The binder covers a patch of strands and neighboring loops on a cupin domain-containing protein from Verrucomicrobiota. This surface offers an exposed strand edge, a few hydrophobic side chains, a polar loop and several positive charges.

The target sequence is: MNTLLSPTEPGHLSLLAPVATTTHGIVSRAVITTPALRLTLFHFAVGQELSEHTSKARAIVQILTGGCRFTVNGTAHELRAGDLLAMPPRAPHSVFATEAFSMLLTQITEPAATETAAPAATAAPSAR

The binder is a nanobody (VHH), which starts as: QWQLVESGGGLVQAGGSLRLSCTASGFTVSDAINGWYRQTAGNEREWVAFISRDGDTFYADSVKGRFTISRDNAKNTVYLQMNSLKPEDTAVYYCAAIVFTPVGGEYLVNNYWGQGTPVTVSS

Co-folded model of the target and the binder:
């Protein structure tokens, strides 16, 4: 796996350092990948978009430079550098670059949601 | 030279079935997030089903239990099996792919769309 940081050793990088960017496209680089966690750095040229899609992961988007329109569950969010957007698992979302922008996508694989246990909490509290 | 071609649309009676196909050229469907979308007159395009690169599948509530998305890597084709069709399923169906192409230490990410295939479900 070609990632910018090792998943097993300490390391750092600057997310704002210049990277080779396409003048008309979208580029991504894997920062860290483990079974539970994926960090991916994206750069979008202005006008680029990703069509609506979803995943099982909980996701957090942090805008590093520029700005975009990020739509989640049908609601558009106009995001700029410094903004953070949280998306629950399975939320449909799309992205449109209103200007050239970069973002860090953090995806966390959570265990399947445990059905809330039967309402055993209706039992009388212990007197002890 | 990247291309998605849908087929399998047409006229079908309510309760019937259709299988839509989306054949890719220029990339491998297993390297993409593949999806089906539909659009009715006067409305925005809405998502119907997705299949991730890892093979996870997702469905809109309106089609869950009736539609199945799948992928045949040998034919480089994504399918949408539509069962128990209803008049409300009448739409133009589009396939799309978000493709990750390795270039050096990076990935180019491209979003491709098919031209659409009409489906009409009569009562």

Numbering runs sequentially along each chain and follows no antibody scheme. Every structure and outcome here comes from prediction, and none has been measured.

At the start, the binder's CDR3 lies along the strand edge, where its Tyr107 and Val109 make backbone hydrogen bonds with target Ser28 and Ile26. Residues from all three CDRs and the framework meet the target stretch from Leu50 to Lys56. Each mutant is built on the current lead, initially this starting design, and compared with it.

F58P/N111T is computed to be strongly unfavorable. Binder Phe58 rests against target Thr54, Ser55, Lys56 and Arg90, whereas proline only grazes Thr54 and Ala117. Binder Asn111 touches target Leu50 and hydrogen-bonds to both the backbone and side chain of Ser51, but threonine holds no lasting contact. The whole nanobody shifts, and its Tyr37 also loses a hydrogen bond to target Ser51. Either swap could be responsible.

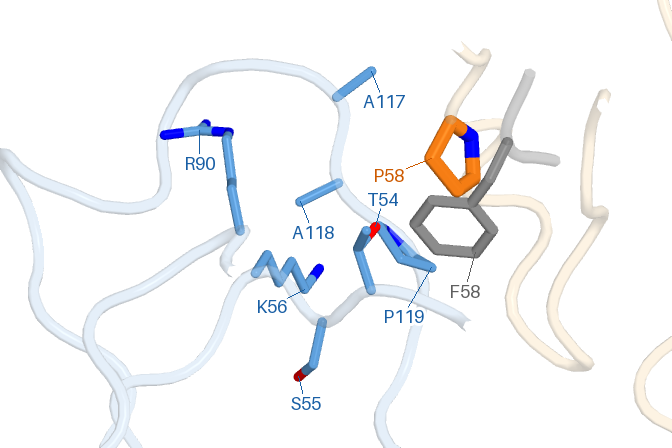
F58P, with the old side chain in gray, the new one in orange, and target residues including Thr54, Lys56 and Arg90 in blue. Only one of the repeated predictions is pictured each time, with dashes for its possible hydrogen bonds; only those that persist from model to model count as bonds in the text.

With I98Q/V109F, predicted affinity is much lower. In the current lead, Ile98 sits against target Leu50 and His53, and Val109 against target Ile26. The mutant cannot be placed reliably, so there are no new contacts to inspect. Added polarity at 98 and added bulk at 109 are both plausible causes.

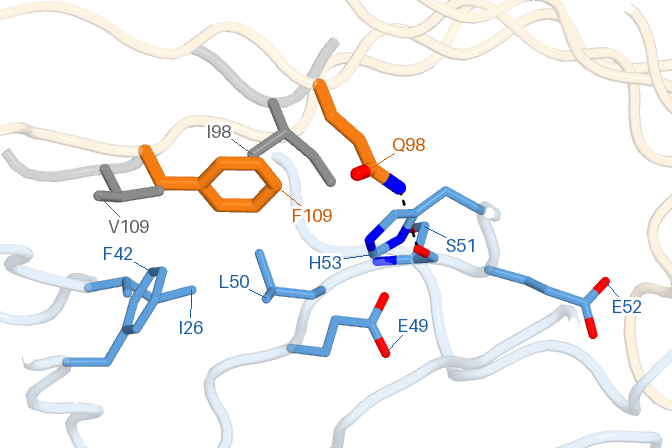
I98Q and V109F beside target Ile26, Phe42, Leu50 and His53.

I98L/N111S is far inferior by the score, and again no trustworthy binding mode emerges. Both swaps look conservative, but leucine branches at a different carbon than isoleucine, and serine may be too short to reproduce asparagine's hydrogen bonds with target Ser51. Chemical resemblance does not guarantee the same fit.

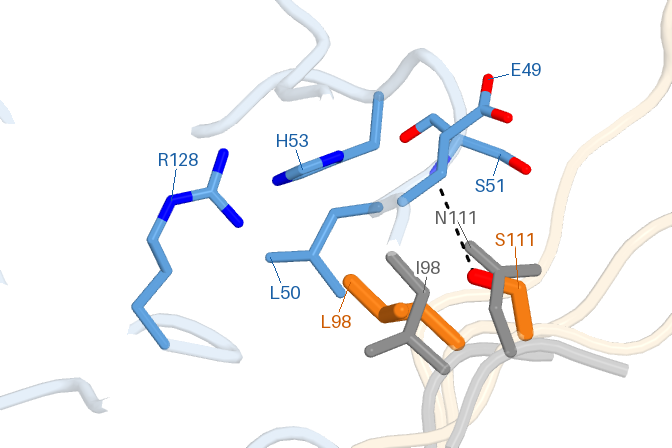
I98L and N111S with target Glu49, Leu50, Ser51 and His53.

F58I/Y107I is predicted to be very harmful. Binder Ile107 keeps the hydrogen bond to target Ser28, which uses only backbone atoms. Binder Ile58 still touches target Thr54 and Arg90 but no longer reaches Ser55 or Lys56. That smaller footprint suggests a cost at 58, although removing the tyrosine ring may matter too.

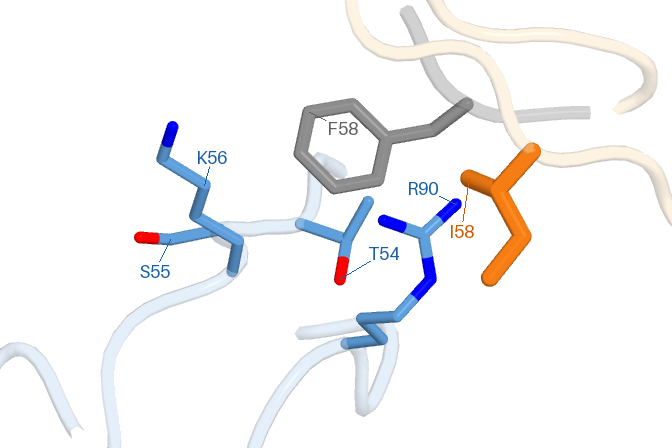
F58I against target Thr54, Ser55, Lys56 and Arg90.

For G105Q/V109N, predicted affinity is sharply lower. Binder Gly105 only brushes target Arg29, while Val109 both pairs with the backbone of target Ile26 and nestles against it. The mutant has no dependable placement. A polar amide may be a poor neighbor for that isoleucine, but its effect cannot be separated from the glutamine's.

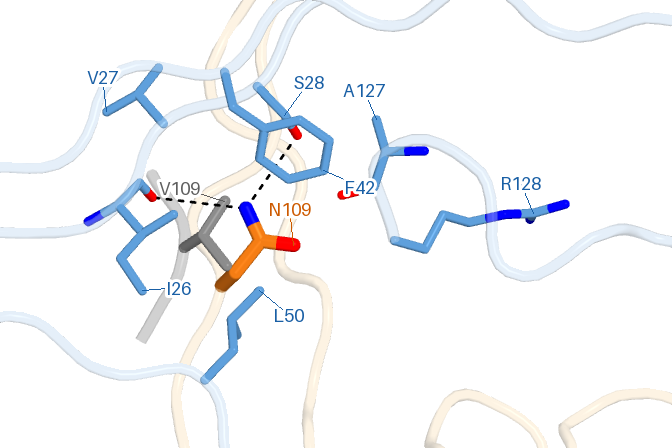
V109N near target Ile26, Ser28, Phe42 and Leu50.

The pair V109I/N111K is computed to be highly unfavorable. The model finds no convincing complex, leaving the contacts with target Ile26 and Ser51 unconfirmed. Isoleucine adds just one carbon, whereas lysine replaces a compact amide, which can donate and accept hydrogen bonds, with a long, charged donor. The lysine is the more obvious suspect, though only by inference.

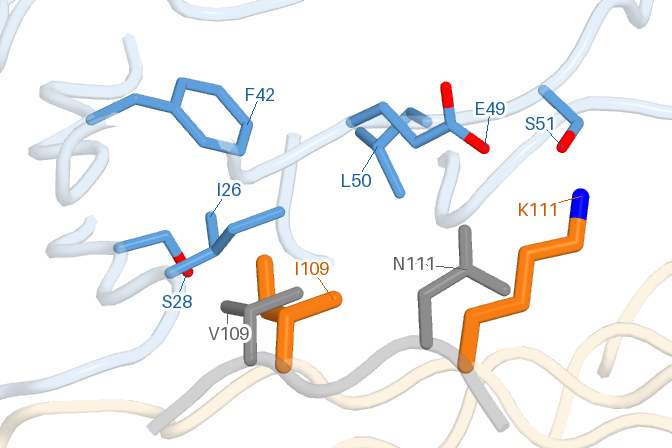
V109I and N111K with target Ile26, Phe42, Leu50 and Ser51.

G105D/E106D is predicted to be helpful. Where glycine hardly reached target Arg29, binder Asp105 lies against it, forms a salt bridge and adds a hydrogen bond from its own backbone. Binder Glu106 touched target Val27 and Arg29; the shorter Asp106 keeps the Val27 contact and forms its own salt bridge to Arg29. Arginine's broad, positive guanidinium group can engage more than one carboxylate, which probably explains the gain. Both swaps enter the current lead.

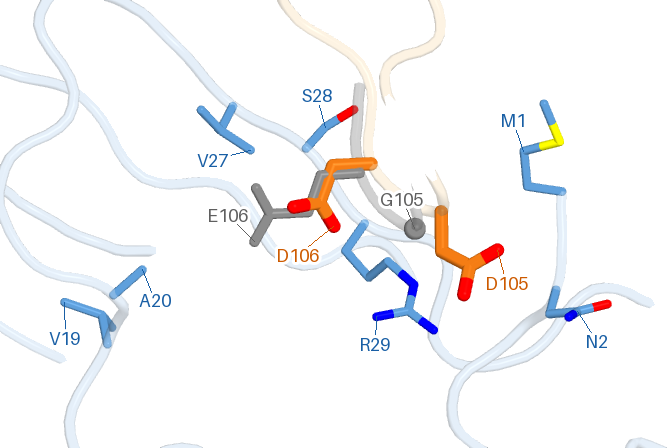
G105D and E106D around target Val27, Ser28 and Arg29.

By the score, F58K/G104D is far inferior. Binder Gly104 scarcely meets target Met1, and aspartate there finds no stable partner. Binder Lys58 touches target Thr54, Arg90 and Pro92 but gives up Ser55 and Lys56. Nearby salt bridges rearrange: binder Asp56 switches from target Lys56 to Arg90, and binder Asp54 picks up Lys56. A positive charge beside target Arg90 may be costly, as may losing the glycine's flexibility.

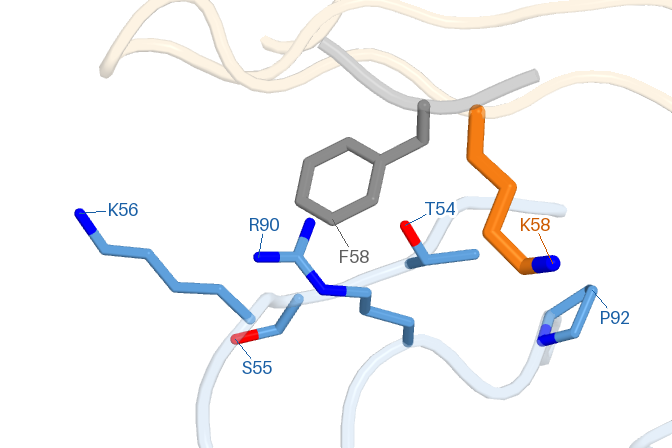
F58K among target Thr54, Lys56, Arg90 and Pro92.

D105E/N111R gives a much lower predicted affinity. With no reliable docked arrangement, only the old contacts offer clues. Glutamate keeps the charge that suits target Arg29 but carries it farther out, and arginine is probably too long to take asparagine's place at target Ser51.

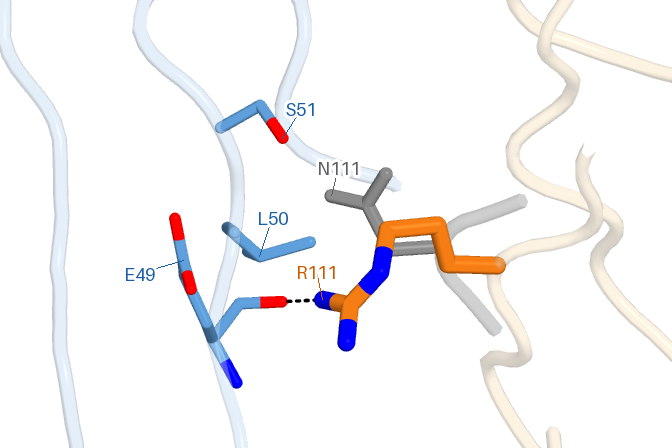
N111R beside target Glu49, Leu50 and Ser51.

F58D/Y107E is computed to be favorable. Binder Asp58 trades the ring's broad contact for a hydrogen bond to target Thr54 and a salt bridge with Arg90, chemistry that appears to suit this polar, basic patch. Binder Glu107 retains the backbone bond to target Ser28 and now touches Met1. Elsewhere, binder Trp47 reaches target Thr54, binder Asp56 pairs with Arg90, and binder Asp105 hydrogen-bonds to the backbone of target Asn2. The two swaps are carried forward together, with their separate contributions unresolved.

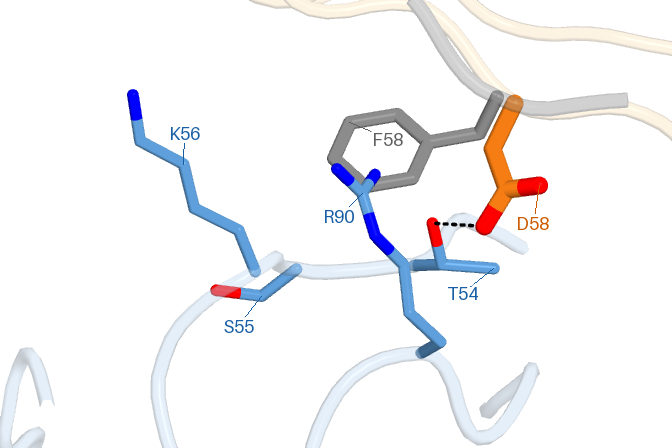
F58D with target Thr54, Ser55, Lys56 and Arg90.

V109F alone is predicted to be severely harmful. The phenylalanine keeps valine's backbone bond and side-chain contact with target Ile26, and also reaches Ser28, Phe42 and Leu50. These contacts do not explain the loss, though the ring may crowd a space better suited to valine. Touching more of the target need not mean fitting it better.

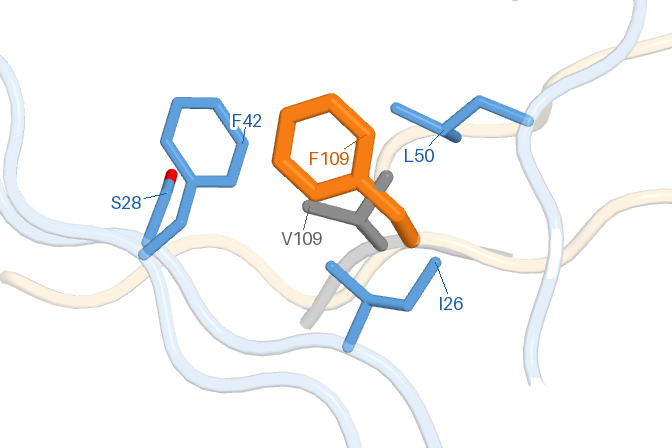
V109F among target Ile26, Ser28, Phe42 and Leu50.

I33L is superior by the score and joins the current lead. This CDR1 position rests against target His53 both before and after the swap. The new contact appears elsewhere, between binder Phe100 and target Arg128. Leucine's shape may let the loops settle differently, but the local contacts give no clear reason.

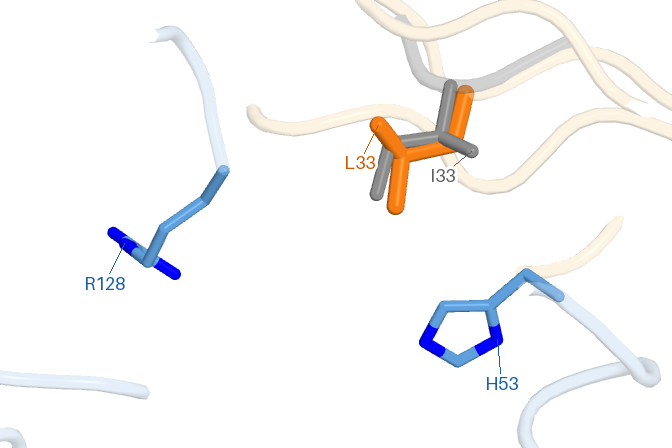
I33L with target His53 and Arg128.

With D58Y/N111D, predicted affinity is far lower. Binder Tyr58 spreads across target Thr54, Ser55, Lys56 and Arg90 and hydrogen-bonds to the Lys56 backbone, but loses aspartate's hydrogen bond and salt bridge. Binder Asp56 also leaves target Arg90 for Lys56. Binder Asp111 keeps the bonds to target Ser51 yet loses contact with Glu49 and Leu50, perhaps repelled by the glutamate. In the binder's framework, Trp113 moves its hydrogen bond from target Glu49 to Ser51, and Tyr37 loses its own to Ser51. Either site could account for the drop.

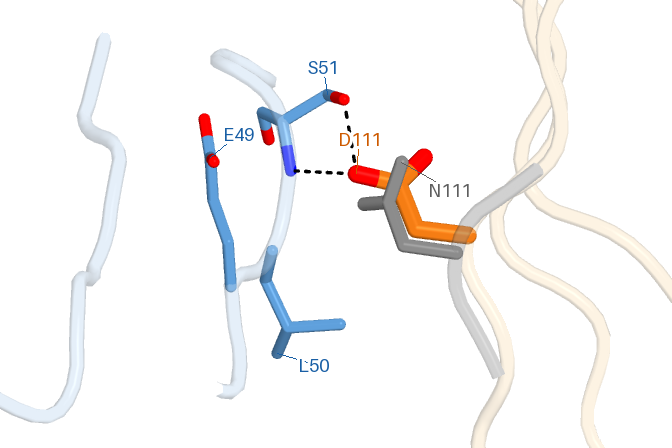
N111D next to target Glu49, Leu50 and Ser51.

The single swap D58I is computed to be strongly unfavorable. Isoleucine touches target Thr54, Ser55, Lys56 and Arg90, but its side chain can make neither the hydrogen bond nor the salt bridge. Farther away, binder Phe100 loses target Arg128, and binder Asn111 and Trp113 lose target Glu49. This isolates the value of Asp58 in the current lead and suggests that its polar interactions matter more than broad coverage.

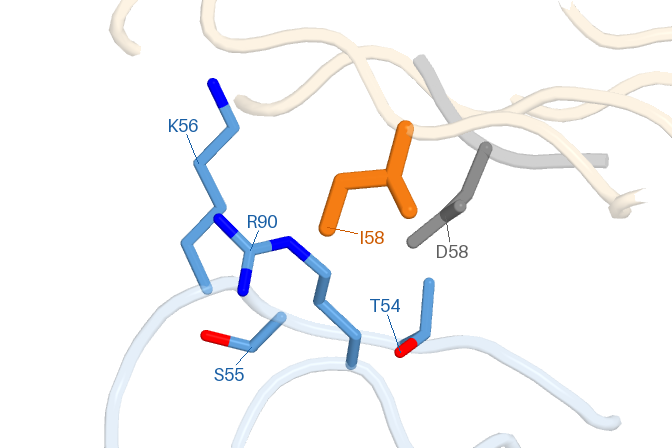
D58I against target Thr54, Ser55, Lys56 and Arg90.

F50E/E107H is predicted to be harmful, though less severely than the preceding mutant. Binder Glu50 keeps phenylalanine's contacts with target His53 and Thr54 and adds hydrogen bonds to Thr54. Binder His107 preserves the contacts with target Met1 and Ser28, but lacks the salt bridge that Glu107 makes with target Arg128 in the current lead. Binder Asn111 also slips from target Glu49. The lost charge pair, or the cost of partly burying a carboxylate at 50, may outweigh the new bonds.

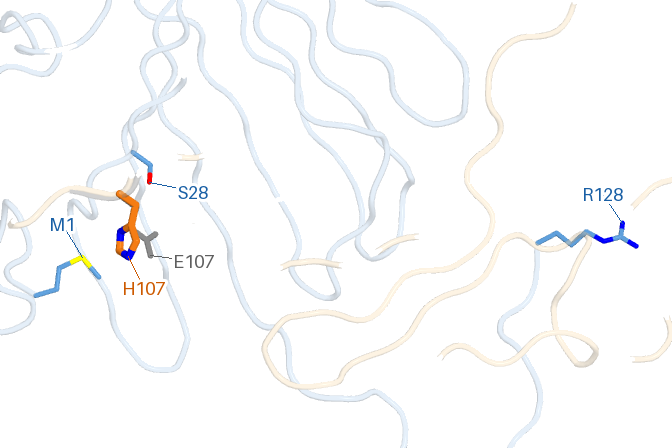
E107H with target Met1, Ser28 and Arg128.

For N111G, predicted affinity is much lower. Without a side chain, this position has no persistent hold on target Glu49, Leu50 or Ser51. Binder Phe100 also loses its contact with target Arg128, and binder Asp105 and Trp113 lose their hydrogen bonds to target Asn2 and Glu49. Because the swap stands alone, it supports the inference that Asn111 anchors the wider interface.

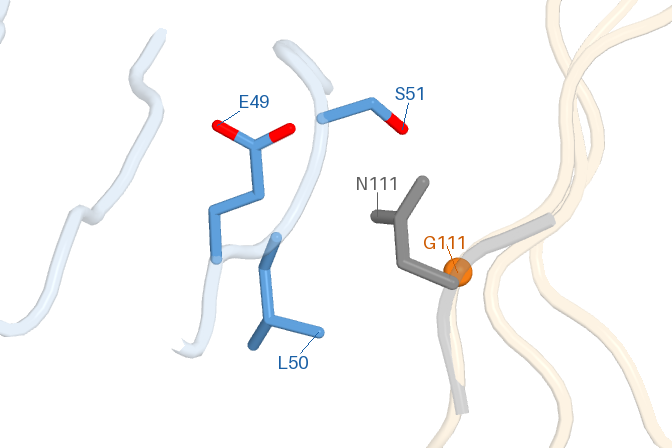
N111G beside target Glu49, Leu50 and Ser51.

The best design overall carries I33L/F58D/G105D/E106D/Y107E. It is far superior to the start by the score, and its interface is predicted with confidence.

Its sequence is: QWQLVESGGGLVQAGGSLRLSCTASGFTVSDALNGWYRQTAGNEREWVAFISRDGDTDYADSVKGRFTISRDNAKNTVYLQMNSLKPEDTAVYYCAAIVFTPVGDDELVNNYWGQGTPVTVSS

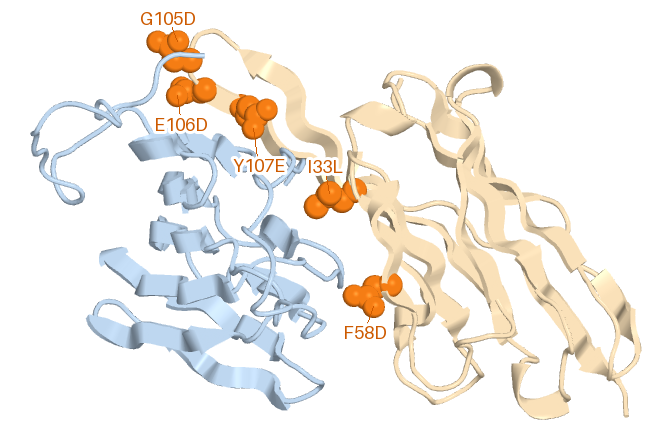
The whole final complex, with the target in pale blue, the binder in pale orange, and side chains that differ from the start as orange spheres.

The predictions favor a binder that meets this target's positive charges with well-placed acids. Binder Asp58 engages target Thr54 and Arg90, binder Asp105 and Asp106 share target Arg29, and binder Glu107 reaches target Arg128. Of these, only Asp58 is tested by a swap of its own. Negative charge is not enough in itself, since mutants with acids at binder positions 50, 104 or 111 all fare worse, each alongside another swap.

Between those charged sites, the predictions favor a close fit. Binder position 111 calls for asparagine, whose neutral amide bonds to target Ser51, and position 109 for a compact valine against target Ile26, with the backbones of 107 and 109 paired to the target strand. Hydrophobic Leu33, Phe50 and Ile98 of the binder surround target His53, while framework Tyr37, Trp47 and Trp113 support the same stretch of target. The changes to avoid are replacing Asn111, putting a bulky ring at 109 and trading Asp58 for a hydrophobic side chain. On the weaker evidence of paired swaps, the predictions also argue against polar residues at 98 or 109, and against proline or lysine at 58.